# Editing a nanobody against a VOC domain-containing protein

The target was a VOC domain-containing protein from Actinomycetes.

Target sequence: MSDTPDVGFNGVHHLSLTVTDLEASVAWYQRVFRTERLDVKIPHYGRKETGYSVLLPEPRSGLIFGLHTNTGNRGEPFDEARTGLDHVSFSVASRDDLVAWTVWLDSLGIDHTGVVDETDPIVYSTVVFRDPDNIQLELIVAS

Starting nanobody sequence: DVQLVESGGGLVQPGGSLRLSCAASESISNFKLAAWYRQGPGEQRELVAVIFLNGESLYADSVKGRFTISRDNAKNMVYLLMSNLRPEDTAVYYCNRLTDDPWGQGTQVTVSS

The predicted pose of the binder on its target:
């Protein structure tokens, strides 16, 4: 008989990103995702001298964006070819929501792929765009 | 759509306490978050506390340790317990679910010796 514990989690609590220009990225994320800024600085656990994060709660989803400054950051843009993160994907309810996002991104002057529909190996639709550090962001609906 | 009505403000001496209330026109059990904001004279409105559906709460550094946000889903109420009040806490306090919801009239808190 297995004694495997009933371990699990309730989804993503927060997304933390190291950015090259904290205040510029705060403004960008607040504008694009219509978040609030909580005026708090969270020191890095165990490495308090290396920087801190600020928190941007997104009220419709409950997701928290954490934007980090870090003394080890050399100012280079994001590159998904490096080991680590390739992209972040946010689900939306429908393809109409994706279309609405393209209109929103257009109104902000943010380049994006438009709605891309794929059918093989699975059916899904996406919109992809980049933050100020070239971090790849995706909106997705899968049928 | 959602109407939020703030109350409980007043004049208080430094070091005193107040409990602000926020009554919602619909069930708050559907709110992913609720928040208290404040706006001092000539200042921009700032977020001071957030409470999430799961009860987790976050605070601005300026109020951490002194303010407590809470929610009572059965009474459709969100509260802000403010203690050890300081003159710089003087502001009109607002509650809101989302930044693009209409703002209420707020409730004035004045901390003065």
């Amino acid at each position: 008989m297995s004694d495997t514990p009933d371990v699990g989690f309730n989804g993503v609590h927060h997304l933390s990103l190291t950015v090259t220009d904290l205040e510029a990225s705060v403004a960008w994320y607040q504008r694009v995702f219509r978040t609030e800024r909580l005026d708090v600085k969270i020191p890095h656990y165990g490495r308090k001298e290396t920087g801190y994060s600020v928190l941007l709660p997104e009220p419709r989803s409950g997701l928290i964006f954490g934007l980090h400054t870090n003394t080890g950051n050399r100012g280079e843009p994001f590159d998904e070819a490096r080991t680590g993160l390739d992209h972040v994907s946010f689900s939306v309810a429908s393809r109409d929501d994706l279309v609405a996002w393209t209109v929103w991104l257009d109104s902000l002057g943010i380049d994006h792929t438009g709605v891309v529909d794929e059918t093989d190996p699975i059916v899904y639709s996406t919109v992809v765009f980049r933050d100020p550090d070239n971090i790849q962001l995706e909106l997705i609906v899968a049928s | 759509d959602v109407q939020l009505v703030e109350s409980g403000g007043g004049l208080v001496q430094p070091g005193g306490s107040l409990r602000l209330s926020c009554a919602a026109s619909e069930s708050i059990s559907n709110f992913k978050l609720a928040a208290w904001y404040r706006q001092g004279p000539g200042e921009q409105r700032e977020l001071v506390a957030v409470i999430f559906l799961n009860g987790e709460s976050l605070y601005a550094d300026s109020v951490k340790g002194r303010f407590t946000i809470s929610r009572d889903n059965a009474k459709n109420m969100v509260y802000l317990l403010m203690s050890n009040l300081r003159p710089e806490d003087t502001a009109v306090y607002y509650c809101n679910r989302l930044t693009d919801d209409p703002w209420g009239q707020g409730t004035q808190v004045t901390v003065s010796s």

All structures and binding outcomes described here were computed, not measured.

## p.Leu33Ile and p.Leu98Glu

With p.Leu33Ile and p.Leu98Glu, the binder was predicted to bind far worse than the starting design, which remained the current lead. Binder Leu33 (CDR1) and Leu98 (CDR3) had both rested against target Pro59, and the variant could not be placed confidently. A charge beside that nonpolar ring may have been costly, although neither edit was tested alone.

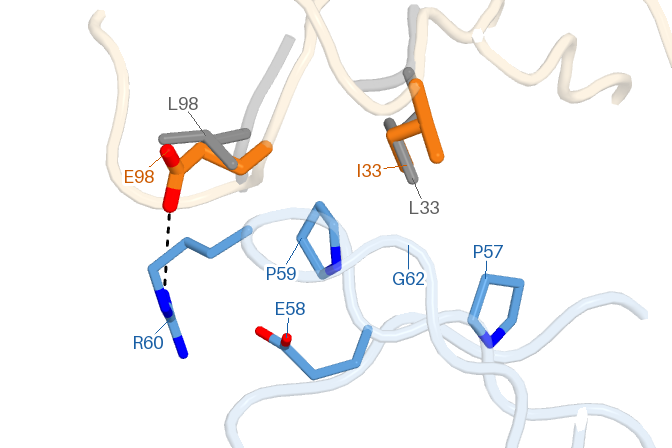
Binder edits p.Leu98Glu and p.Leu33Ile, with old side chains gray, new ones orange, and target residues, including Pro59, blue. Each close-up shows one of several predicted models, with close polar atoms joined by dashes; the description keeps to bonds found in a majority of the models.

## p.Lys32His and p.Leu98Tyr

Together, p.Lys32His and p.Leu98Tyr likely disfavored complex formation strongly. Binder Lys32 (CDR1) had only grazed the target stretch from Pro59 to Gly62, while Leu98 had met target Pro59. No reliable pose emerged to show which replacement was at fault.

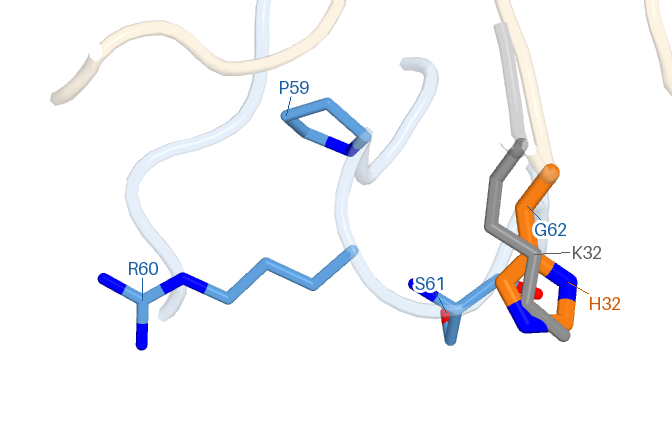
The p.Lys32His edit beside target Pro59 through Gly62.

## p.Lys32Glu, p.Tyr59Ser and p.Leu98Trp

According to the prediction, this triple variant bound worse than the current lead. Binder Glu32 lay against target Ser61 and Gly62, Trp98 reached target Thr35 and Glu36 as well as Pro59, and CDR2 position 59 stayed marginal. Binder Tyr37 gained a hydrogen bond to target Glu36, but binder Leu58 left target Leu55. Broader local contact did not ensure a better overall fit.

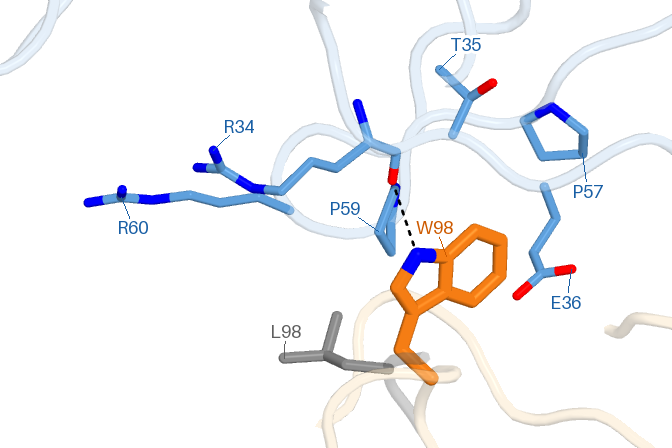
The p.Leu98Trp edit near target Thr35, Glu36 and Pro59.

## p.Arg97Ile and p.Leu98Pro

With p.Arg97Ile and p.Leu98Pro in CDR3, the binder was expected to bind worse than the current lead. Pro98 still met target Pro59, but position 97 lost its faint contact there, and binder Leu58 parted from target Leu55. Proline restricts the backbone, so an altered loop shape was one possible cause.

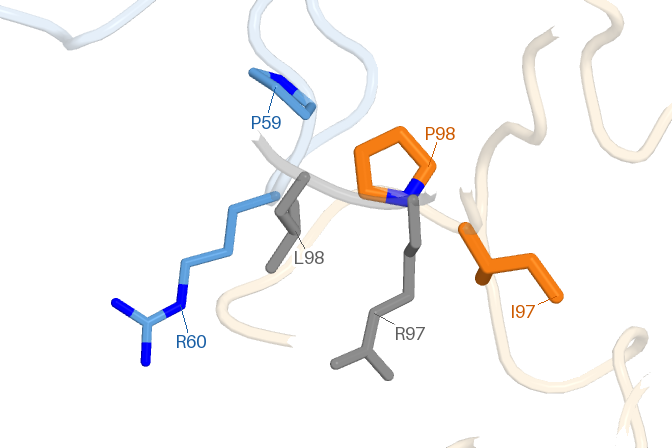
The p.Leu98Pro and p.Arg97Ile edits near target Pro59 and Arg60.

## p.Leu33Pro and p.Leu98Phe

The combination of p.Leu33Pro and p.Leu98Phe likely hindered complex formation severely. It replaced the binder leucines lying against target Pro59 and yielded no dependable pose. Backbone strain from proline or the bulk of phenylalanine could have contributed.

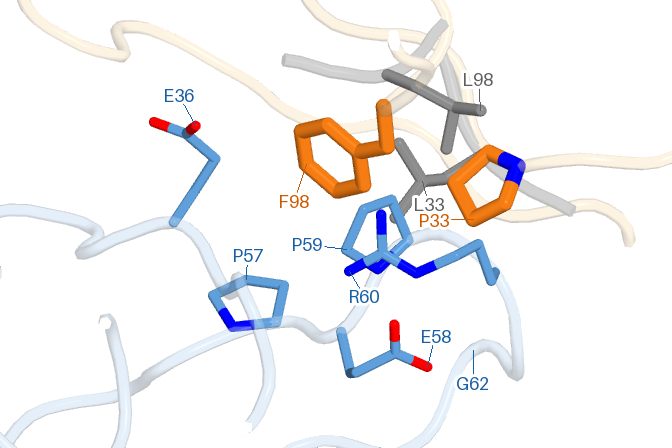
The p.Leu98Phe and p.Leu33Pro variant laid onto the earlier pose, near target Glu36 and Pro59.

## p.Phe52Val

The prediction had the p.Phe52Val variant binding worse than the current lead. In CDR2, Phe52 had covered target Gly62 and Ile64, whereas valine scarcely reached Ile64. Binder Leu58 also lost target Leu38, although binder Tyr37 gained a hydrogen bond to target Glu36. Valine was probably too short for this nonpolar strand surface.

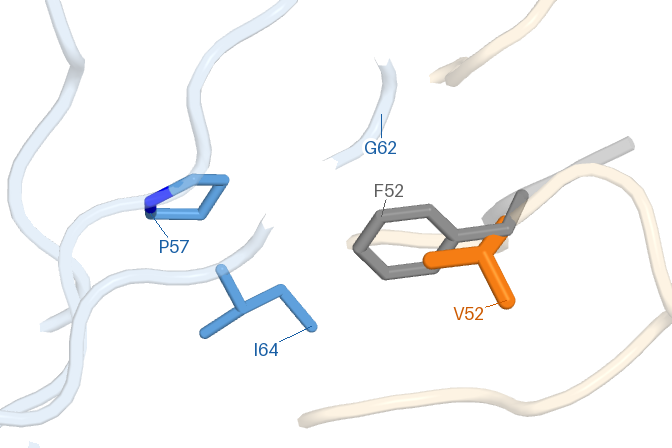
The p.Phe52Val edit beside target Pro57, Gly62 and Ile64.

## p.Leu58Asn and p.Asp100Leu

Once p.Leu58Asn and p.Asp100Leu were made, predicted binding fell far below that of the current lead. Binder Leu58 (CDR2) had nestled against target Leu38 and Leu55, and Asp100 (CDR3) had formed a salt bridge with target Arg34. Removing both a hydrophobic side chain and a complementary charge plausibly explained why no convincing complex was found.

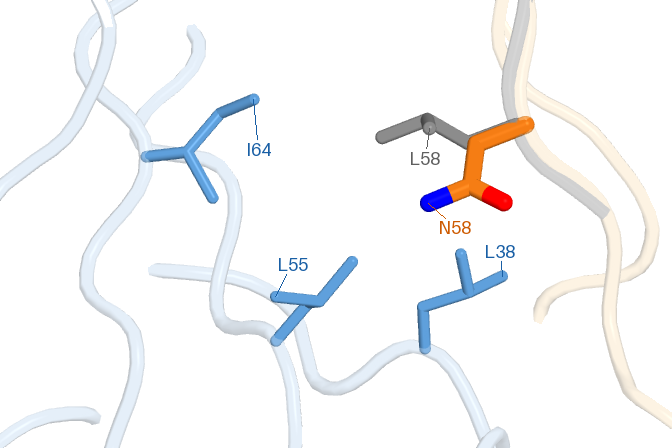
The p.Leu58Asn edit laid onto the earlier pose, near target Leu38, Leu55 and Ile64.

## p.Leu33Met, p.Thr99Lys and p.Asp100Lys

These three edits together likely disfavored complex formation. Binder Met33 touched target Pro57 as well as Pro59, while binder Lys99 leaned on target Glu36 and binder Tyr37 hydrogen-bonded to it. Lys100, however, had no lasting contact in place of the salt bridge to target Arg34. The charge reversal may have outweighed the gains.

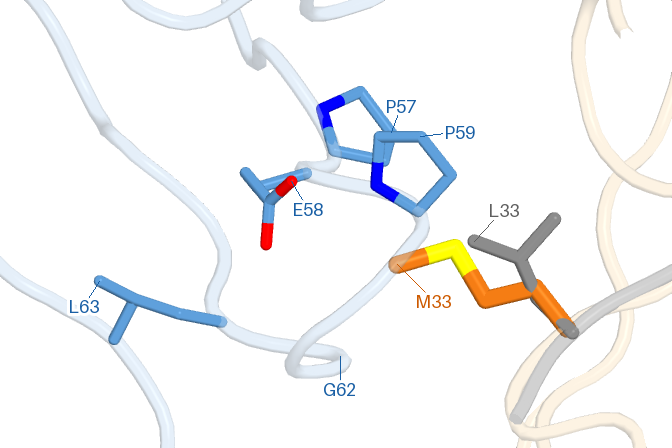
The p.Leu33Met edit near target Pro57, Glu58 and Pro59.

## p.Asp100Asn

According to the prediction, the p.Asp100Asn variant bound far worse than the current lead. It had no trustworthy pose. Asparagine resembles aspartate in size but is neutral, suggesting that the charge facing target Arg34 mattered. The contacts did not explain why the preceding variant, with lysine here, suffered less.

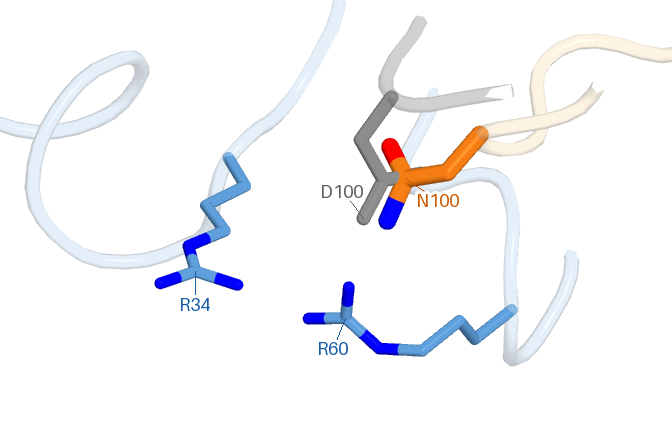
The p.Asp100Asn edit beside target Arg34 and Arg60.

## p.Thr99Asn

With p.Thr99Asn, the binder was predicted to bind about as well as the current lead. Thr99 in CDR3 had lacked a steady partner, whereas asparagine touched and hydrogen-bonded to target Glu36. Binder Leu98 also reached target Pro57, but Asp100 lost its salt bridge to target Arg34. Gains and losses apparently cancelled, and the edit was not kept.

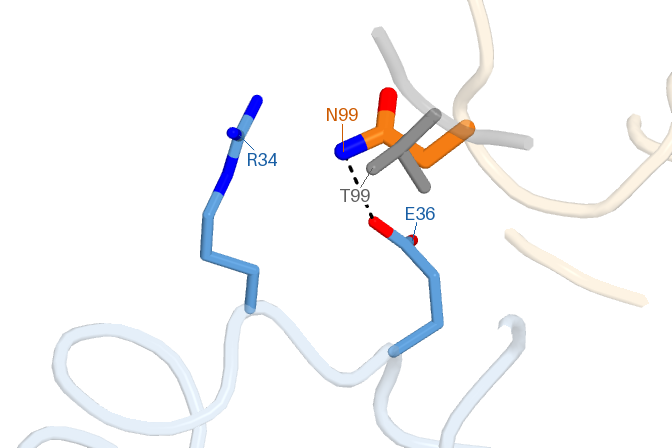
The p.Thr99Asn edit near target Arg34 and Glu36.

## p.Ser57Gly, p.Leu98Ile and p.Asp100Tyr

This set of edits likely made complex formation less favorable. CDR2 position 57 remained without steady contact, and binder Ile98 met target Pro57 and Pro59. Binder Tyr100 settled on Pro59 instead of pairing with target Arg34, while binder Leu58 lost target Leu38 and Leu55. The added packing seemed insufficient to repay those losses.

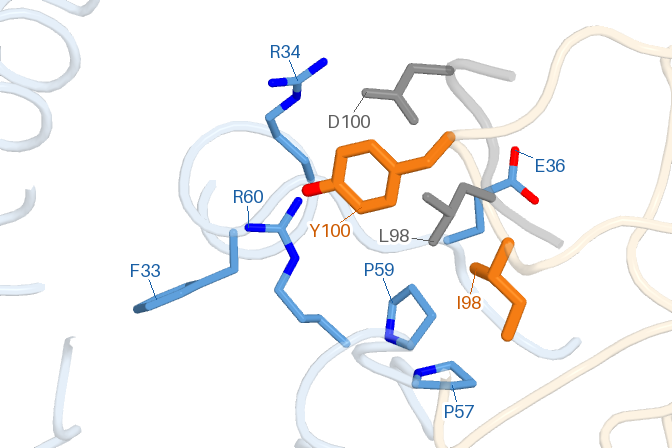
The p.Leu98Ile and p.Asp100Tyr edits near target Arg34, Pro57 and Pro59.

## p.Lys32Asp, p.Phe52Met and p.Tyr59Leu

As modelled, this triple variant bound far worse than the current lead. Of the binder residues replaced, only Phe52 had made substantial contact, with target Gly62 and Ile64. The variant's placement was too uncertain to assign blame to any one edit.

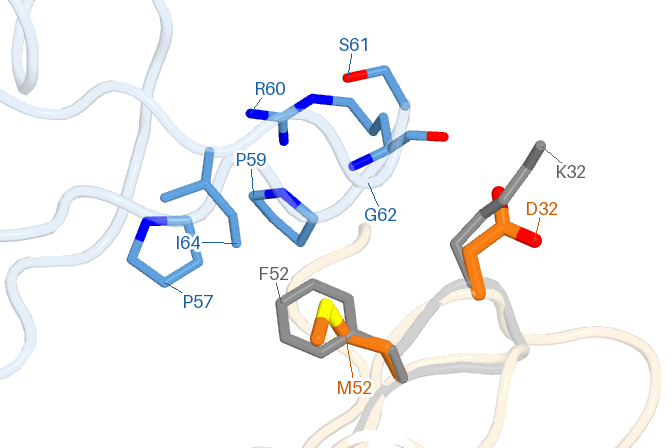
The p.Phe52Met and p.Lys32Asp edits laid onto the earlier pose, near target Ser61, Gly62 and Ile64.

## p.Leu58Gln and p.Leu98Ile

Given p.Leu58Gln and p.Leu98Ile, the binder was expected to bind far worse than the current lead. No reliable complex emerged. Binder Ile98 had been compatible with a pose earlier, so suspicion fell on polar Gln58 facing target Leu38 and Leu55. This echoed the Asn58 variant, though neither isolated the position.

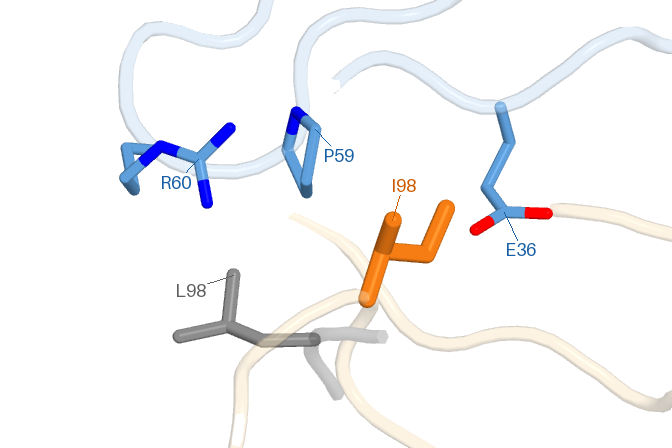
The p.Leu98Ile edit laid onto the earlier pose, near target Glu36, Pro59 and Arg60.

## p.Lys32Arg and p.Phe52Trp

Pairing p.Lys32Arg with p.Phe52Trp likely disfavored complex formation. Binder Arg32 and Trp52 hydrogen-bonded to the target backbone at Ser61 and Gly62, respectively, and Trp52 retained contact with target Ile64. Binder Leu58 lost target Leu55, perhaps because the larger side chains shifted the fit. The starting design was still the current lead.

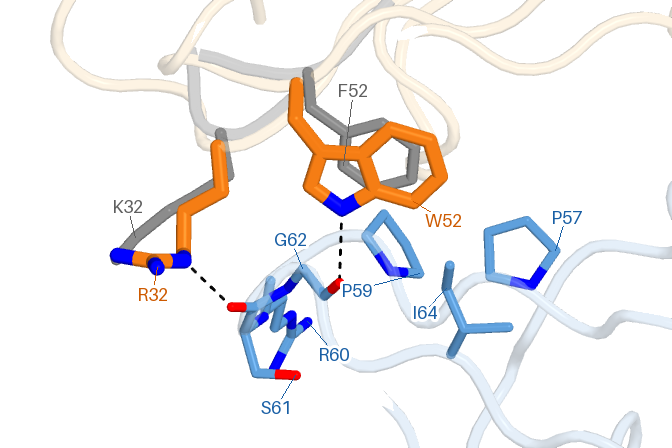
The p.Lys32Arg and p.Phe52Trp edits near target Ser61, Gly62 and Ile64.

## p.Asn30Gly and p.Thr99Leu

According to the prediction, the variant with p.Asn30Gly and p.Thr99Leu bound better than the current lead, and it took that place. CDR1 position 30 had no stable contact before or after. Unlike threonine, binder Leu99 lay against target Pro59 and Arg60. This new packing was the likelier explanation, though glycine could have helped through loop flexibility.

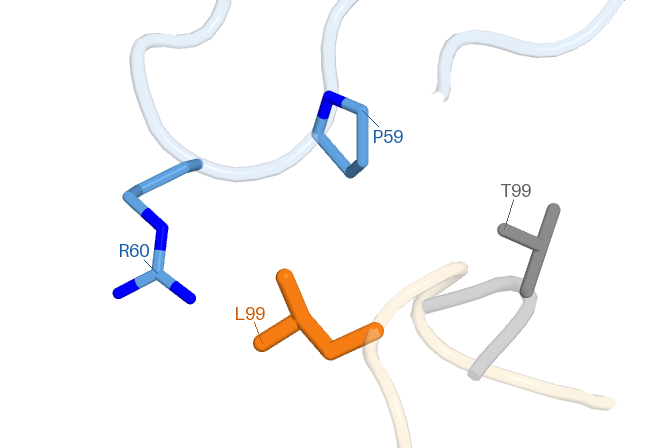
The p.Thr99Leu edit near target Pro59 and Arg60, with the old binder laid onto the new pose.

## p.Leu98Met

When p.Leu98Met was added to the current lead, the binder was predicted to bind better, and the edit was carried forward. Methionine contacted target Glu36 and Pro59, just as leucine had in that lead, while binder Phe52 gained target Pro57. The flexible, unbranched side chain may have let the surfaces settle together more closely.

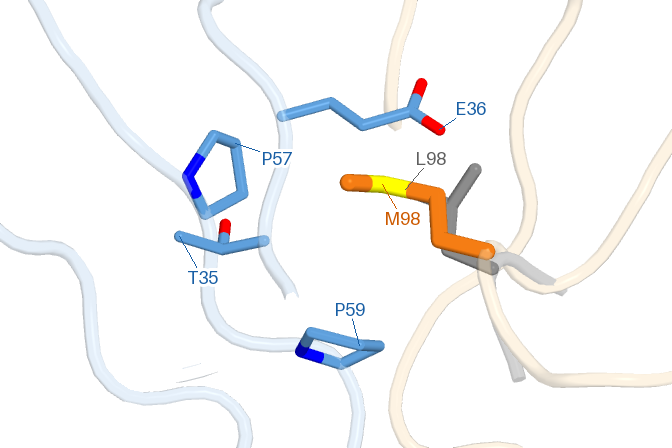
The p.Leu98Met edit near target Glu36, Pro57 and Pro59.

## p.Leu33Met, p.Phe52Met and p.Ser57Gly

These edits likely favored complex formation relative to the current lead, and all three were kept. Binder Met33 extended beyond target Pro59 to Pro57, Glu58 and Gly62. Binder Met52 retained only target Ile64, which binder Leu58 now joined after leaving target Leu38 and Leu55. Binder Gly57 had no steady partner.

Met33 thus covered surface that Phe52 had occupied, suggesting that the methionines complemented each other. Each edit had appeared earlier in a poorer variant, so its value probably depended on the surrounding sequence.

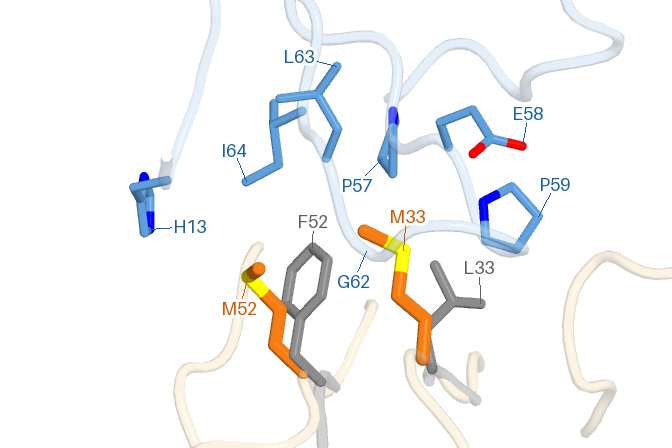
The p.Leu33Met and p.Phe52Met edits near target Pro57, Pro59, Gly62 and Ile64.

## The resulting design

The best design combined p.Asn30Gly, p.Leu33Met, p.Phe52Met, p.Ser57Gly, p.Leu98Met and p.Thr99Leu. It was predicted to bind far better than the starting nanobody, with a confidently modelled interface.

Final sequence: DVQLVESGGGLVQPGGSLRLSCAASESISGFKMAAWYRQGPGEQRELVAVIMLNGEGLYADSVKGRFTISRDNAKNMVYLLMSNLRPEDTAVYYCNRMLDDPWGQGTQVTVSS

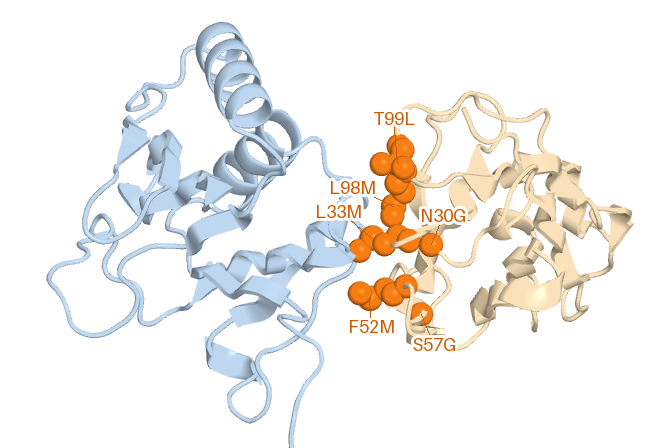
The final complex, with the target pale blue, the binder pale orange, and side chains that differ from the start as orange spheres.

## What this target wants from a binder

The predictions favored nonpolar, nonaromatic side chains around target Pro59, supplied by binder Met33, Met98 and Leu99. They also favored hydrophobic cover for target Ile64 from binder Leu58 and Met52, the latter succeeding in a variant that also carried Met33. An acidic residue suited binder position 100, where aspartate finally paired with target Arg34 and Arg60.

Unedited binder residues supplied further support. Glu56 hydrogen-bonded to target His13, and framework Tyr37, Leu47 and Ala60 met target Glu36, Leu38 and Asp39, respectively. Binder Asp61 hydrogen-bonded to the target backbone at Asp39 and Lys41.

Single edits argued against valine at binder position 52 and asparagine at 100. Combined edits argued, less firmly, against polar residues at 58, replacing Lys32, and charged, aromatic or proline residues at 98. Overall, the predictions favored adaptable nonpolar packing with the acidic anchor retained, while extra hydrogen bonds were no guarantee of improvement.